The target is a bacterial ester cyclase: MAADAGILIQRWFEEVWNQKRIEAMEELSSPDAISHGHTAQPIGMAEFREFARSMQAAFPDIHFTLEKPVVEGDRAAAFWRAEMTHMGTFLGIPATGGKVSIHGIAMGREQGGKMVESWNSWDQMGLMQQIGAVSPPLMF

The starting binder is a nanobody, numbered sequentially along its chain: QVQLQESGGGLVQAGGSLRLSCAVSGITVSKFNMYWYRQAPGKQRELVAIISIAGLTKYADSAKGRFTISRDNTKNTVYLQMDNLKPEDTAVYYCNALNEYGDYWGQGTQVTVSS

The predicted pose of the binder on its target:
Amino acid sequence: MAADAGILIQRWFEEVWNQKRIEAMEELSSPDAISHGHTAQPIGMAEFREFARSMQAAFPDIHFTLEKPVVEGDRAAAFWRAEMTHMGTFLGIPATGGKVSIHGIAMGREQGGKMVESWNSWDQMGLMQQIGAVSPPLMF
Amino acid sequence: QVQLQESGGGLVQAGGSLRLSCAVSGITVSKFNMYWYRQAPGKQRELVAIISIAGLTKYADSAKGRFTISRDNTKNTVYLQMDNLKPEDTAVYYCNALNEYGDYWGQGTQVTVSS
């Protein structure tokens, strides 16, 4: 009776991000798990922890809302939205107090009731634009 | 060595007030986002209040208007003033310090609000 990938993705966002329960990372993922889409190369759990910490330092009220995951076999994918406030320095940009809303898609692969691999595609440009790190496009 | 020590909890009647303190050593509070969280038995941990490095504050809806977070950089201490307390505020309250280099938690202080 292994947890399916859809349950693991939902618990990941709620427990790791919304609850800031860092110990949930080890409960939900294999120690050898890898994550794609945050840097040019896949990262492991230690690097993901550093990424999460930097995001939480700049956006201490970050909160994720997920659509119901689509599940097939050992994989699941979900659209998510994140709301946060720019309350700390990020990418050299001091806190603006501005509200930030971004979205993305996460996909995960489970094995033996734990996440072993994940993929994220998210609105990194939108984040940078909303904190003033880059100019928004003049068109659209 | 980083240490966050909460104090000021206890038993209080509904409608009363408490002031929680988080005395910090080993780090400088002004270089961290400082948080108060709470957790009642059998419930998920809940964010209560934030004071950012920049001094911006934000509150959970359940705390807004009744609770005030503040910090005193000269005493390296963060406070949570809790007014008009309700039985549903009963929980262990935790202080948390977070920046890009560290994430530190206190041991918690019990707040019990009797009807």

All structures and binding outcomes here are computed rather than measured.

## Mutant 1: I50T

The binder's I50, in CDR2, rests against target P60 and D61. The I50T variant is predicted to be a much weaker binder than the starting design, which remains the current lead. No reliable pose emerges, but threonine is smaller and more polar, so it probably covers the proline ring poorly.

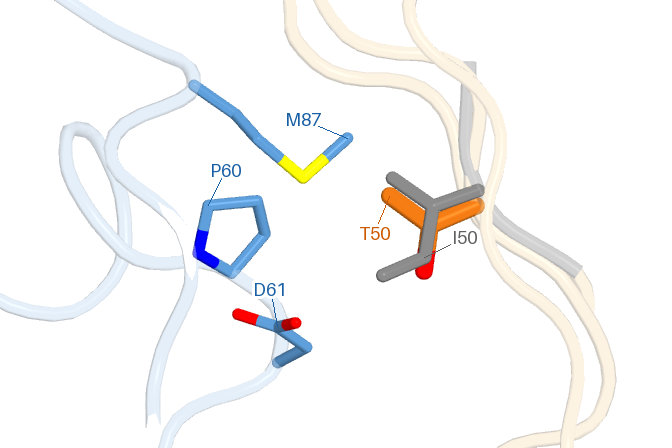
I50T near target P60, D61 and M87, with the old side chain gray, the new one orange and target residues blue. Dashes in these pictures mark polar contacts in a single prediction; the text follows the consensus of the predictions, so the two can differ.

## Mutant 2: N33H

In CDR1, N33 hydrogen-bonds to the backbone of target A57 and touches P60. The predicted effect of N33H on binding is favorable, and it becomes the current lead. Histidine keeps both contacts and also packs against A57. The ring's extra coverage seems to outweigh a lost hydrogen bond between binder S52 and the backbone of target M87.

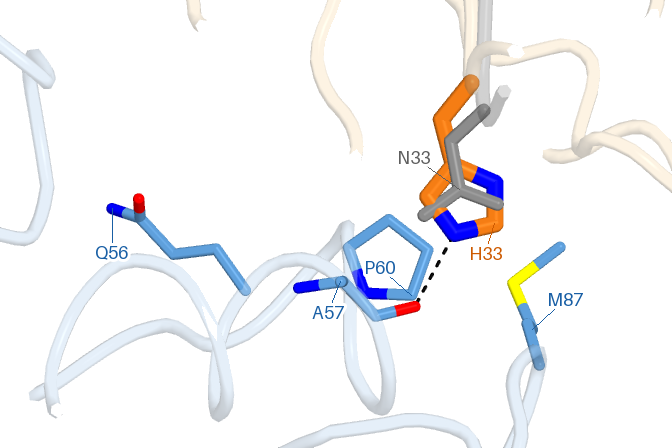
N33H with target Q56, A57, P60 and M87.

## Mutant 3: L56M

In the current lead, CDR2's L56 only grazes target M87. With L56M, the binder is expected to bind better, and the edit is kept. M56 packs against target M87 and G97, probably because its longer, flexible chain reaches surface that branched leucine cannot.

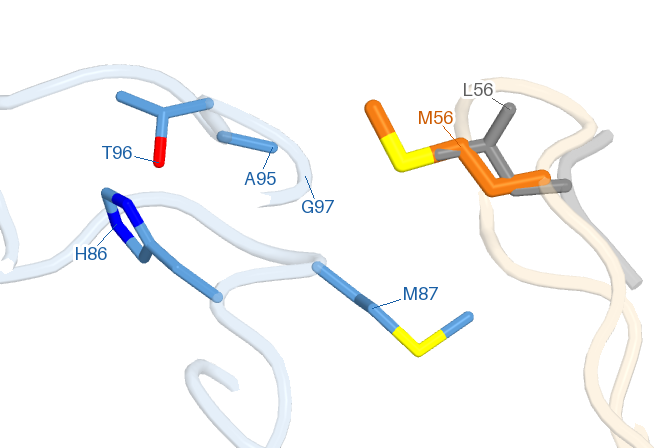
L56M with target M87, A95, G97 and their neighbors.

## Mutant 4: G102P

G102, in CDR3, makes only glancing contact with target R53. Predicted affinity after G102P stands far below that of the current lead. The mutant cannot be placed with confidence. Glycine allows backbone angles that proline forbids, so the loop may lose a shape it needs.

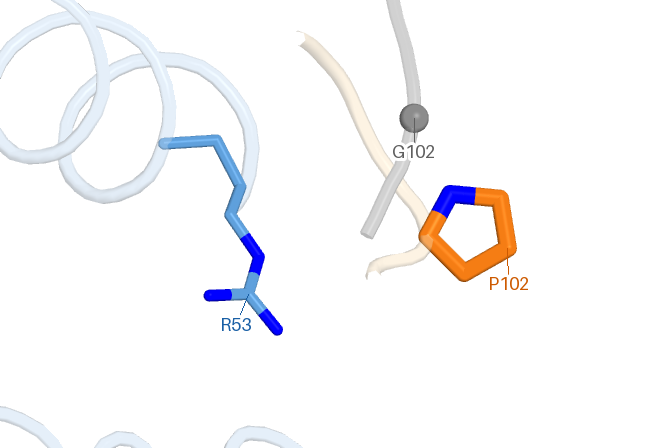
G102P beside target R53.

## Mutant 5: N99P

CDR3's N99 lightly brushes target R53 and A57. In a word, the prediction for N99P is worse, and by a wide margin. There is no dependable pose to inspect. Proline removes both a polar side chain and the backbone NH, either of which might support the loop.

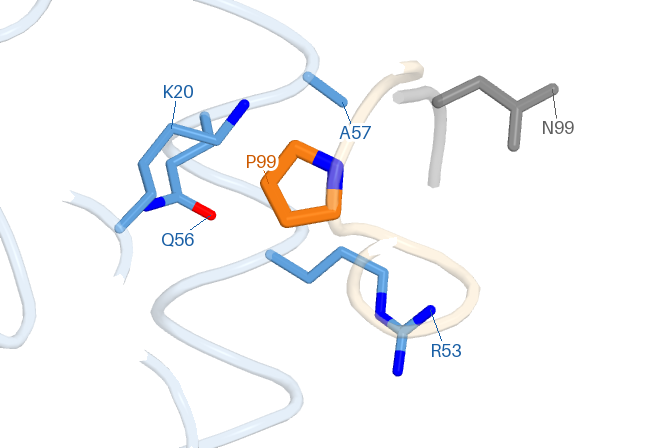
N99P laid onto the earlier design's pose, with target K20, R53, Q56 and A57.

## Mutant 6: D103A

D103, also in CDR3, sits just within reach of target K20 and R53. Computed affinity for D103A is severely compromised. Alanine still grazes R53, but target K20 loses its packing with binder Y37 and its hydrogen bond with binder N96. A longer polar side chain here may help organize the contacts around that lysine.

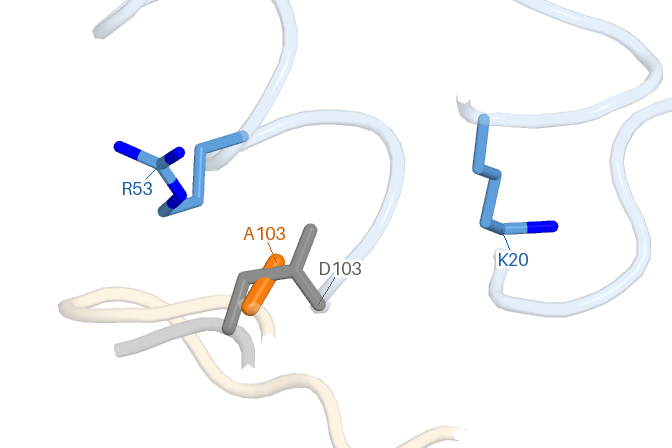
D103A with target K20 and R53.

## Mutant 7: Y101P

CDR3's Y101 has only marginal contact with target R53. The Y101P variant is modelled as a far weaker binder than the current lead. It yields no trustworthy pose. With so little direct contact to lose, proline's constraint on the backbone is the likelier cause.

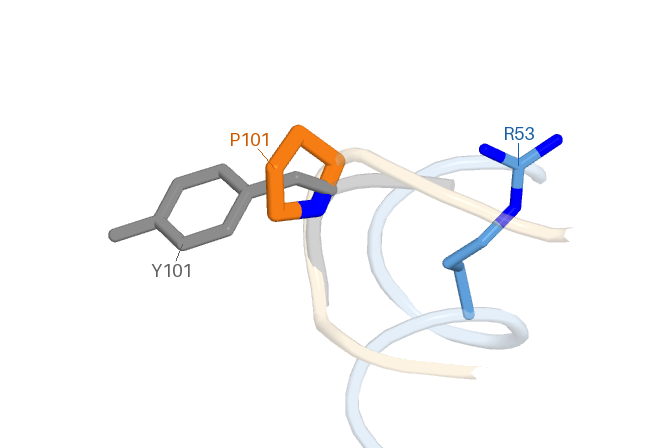
Y101P beside target R53.

## Mutant 8: N99L

This edit puts leucine in place of binder N99, which skims target R53 and A57. The predicted effect of N99L is strongly detrimental. The complex is too uncertain to read contacts from. Leucine is close to asparagine in size and lacks proline's rigidity, which suggests that the polar amide itself matters.

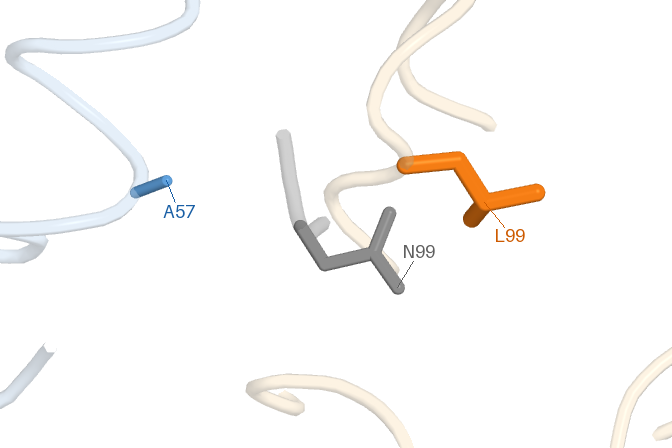
N99L beside target A57.

## Mutant 9: N99V

Valine now replaces the same asparagine at the edge of target R53 and A57. If N99V is made, the binder is expected to bind much worse. Again no reliable pose results. N99's faint contacts do not explain these losses, but all three replacements remove an amide that may hold CDR3 in shape.

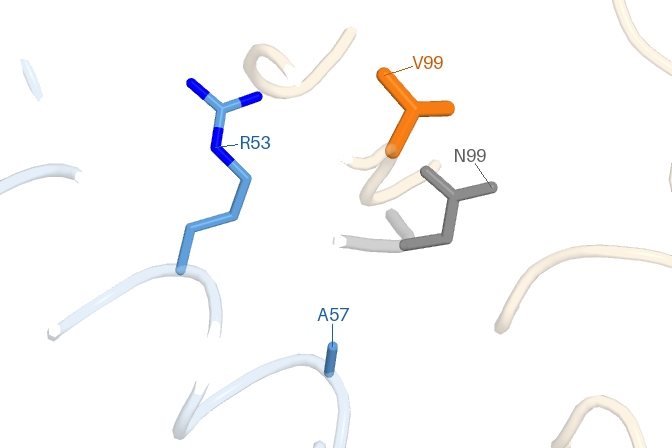
N99V laid onto the earlier design's pose, with target R53 and A57.

## Mutant 10: I50N

Back in CDR2, I50 still lies against target P60 and D61. Modelled affinity after I50N falls far below that of the current lead, and the pose is unresolved. Asparagine, like threonine, trades hydrocarbon for a polar group, so both results point to a need for nonpolar packing on P60.

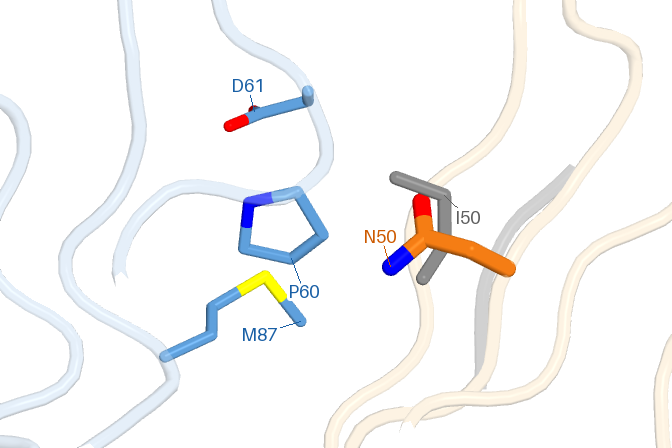
I50N with target P60, D61 and M87.

## Mutant 11: N96F

N96, at the start of CDR3, hydrogen-bonds to target K20. In a word, the prediction for N96F is better, and by a wide margin, so it joins N33H and L56M in the current lead.

F96 packs against K20. Binder Y35 now does too, binder Y37 gains a hydrogen bond to it, and binder D103 forms a salt bridge with target R53. Binder R45 loses its hydrogen bond to the backbone of target Q19. Lysine has a long hydrocarbon stem beneath its charge, and surrounding it with aromatic rings is plausibly worth more than the bonds given up.

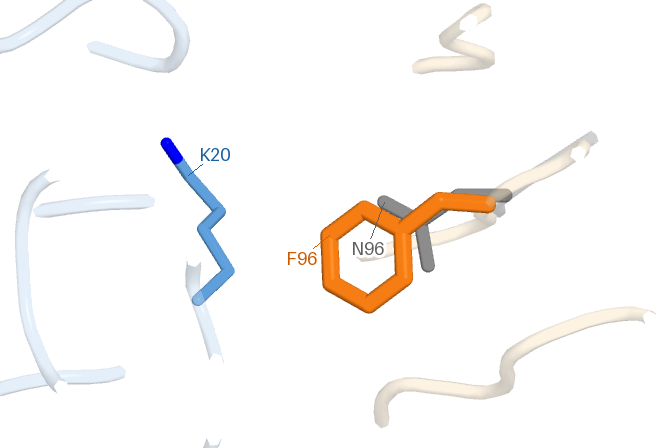
N96F beside target K20.

## Mutant 12: F96W

Tryptophan replaces the binder's new F96, which leans on target K20. Predicted affinity for F96W is badly compromised. W96 still packs on K20, but binder Y35, R45 and L98 lose their packing with target K20, Q19 and A57, respectively. The larger ring probably crowds the site and displaces other contacts.

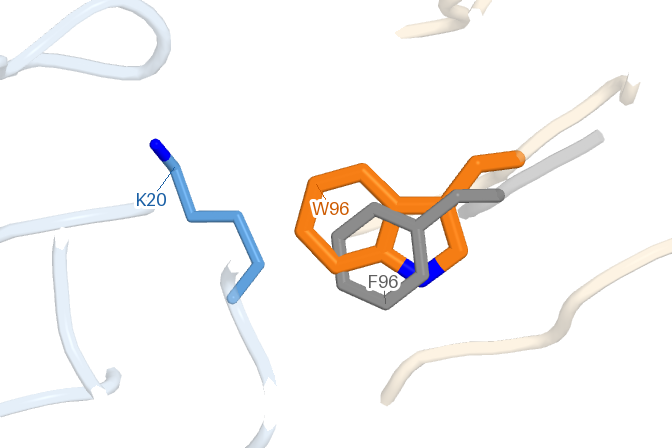
F96W beside target K20.

## Mutant 13: D103Q

Binder D103 now forms a salt bridge with target R53. The D103Q variant is predicted to bind about as well as the current lead, and the edit is not kept. Glutamine gives up the bridge, hydrogen-bonds to the backbone of target K20 and packs on I22, while binder L98 gains contact with K20. These gains may offset the loss. Alanine, tried before F96 was present, has no side chain capable of either polar interaction.

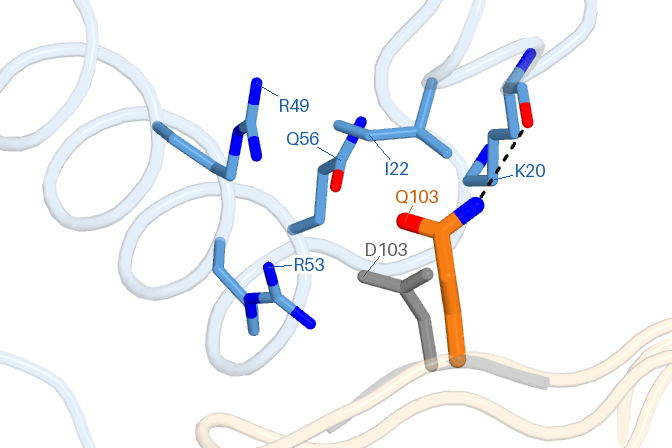
D103Q with target K20, I22, R49, R53 and Q56.

## Mutant 14: Y101H

Binder Y101 still only brushes target R53. The computed effect of Y101H on binding is about neutral, so tyrosine stays. Histidine touches R53 just as lightly. This supports the idea that Y101P disturbs the loop rather than removing an essential contact.

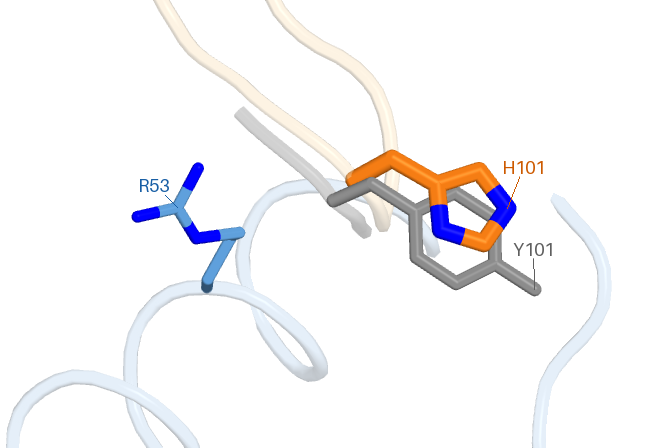
Y101H beside target R53.

## Mutant 15: S52N

CDR2's S52 sits against target M87. With S52N, the binder is expected to bind worse, so serine stays. Asparagine keeps the packing and adds a hydrogen bond to M87's backbone, while binder K58 gains one to target T85. The contacts do not explain the loss, though fitting a larger amide and stripping away its water may cost more than the bonds repay.

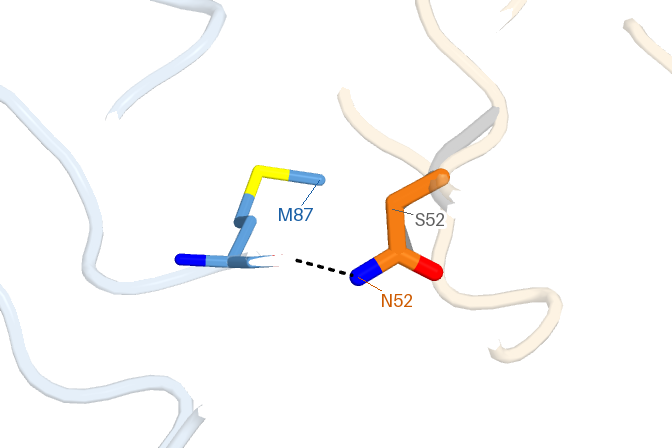
S52N beside target M87.

## Mutant 16: Y35W

CDR1's Y35 packs against target K20 and P60 and hydrogen-bonds to P60's backbone. Predicted affinity after Y35W stands far below that of the current lead. Tryptophan makes the same contacts, so they leave the drop unexplained. As at binder position 96, its bulk may strain a snug site.

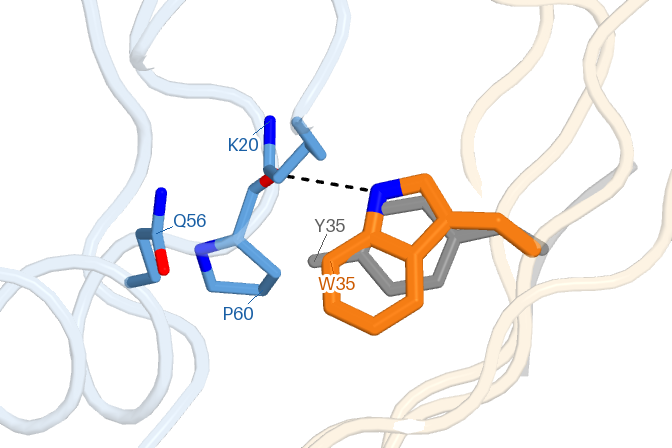
Y35W with target K20, Q56 and P60.

## What this target wants

The best design carries N33H, L56M and N96F. It has a confidently modelled interface and is predicted to bind far better than the starting nanobody.

Its sequence is: QVQLQESGGGLVQAGGSLRLSCAVSGITVSKFHMYWYRQAPGKQRELVAIISIAGMTKYADSAKGRFTISRDNTKNTVYLQMDNLKPEDTAVYYCFALNEYGDYWGQGTQVTVSS

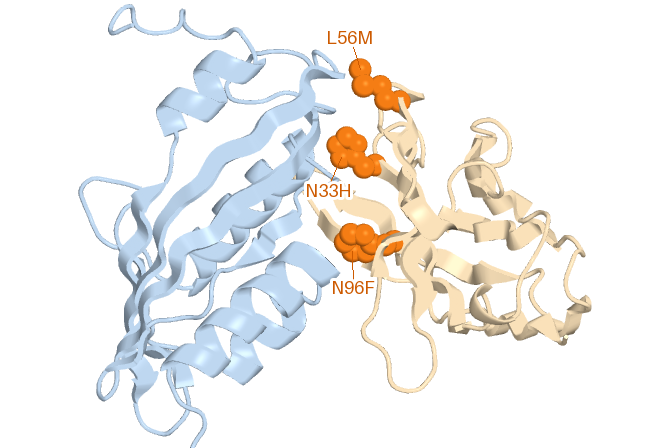
The final complex, with the target pale blue, the binder pale orange and side chains that differ from the start as orange spheres.

The predictions favor closely fitting rings around target K20: phenylalanine at binder position 96, alongside Y35 and the framework residues Y37 and W105. Over target A57 and P60, they favor histidine at binder position 33 and nonpolar isoleucine at 50. Around target M87, they favor flexible methionine at binder position 56 and small serine at 52. Binder position 103 appears to need a polar side chain, with aspartate and glutamine serving about equally. Binder K58 pairs with target D61, and binder L98 covers target Q56 and A57, though these two, like Y37 and W105, are untested by edits.

In the binder, the predictions argue against tryptophan at 35 or 96, small polar residues at 50, asparagine at 52 and alanine at 103. They also favor retaining N99 and keeping proline out of positions 99, 101 and 102, even though this stretch of CDR3 scarcely meets the target.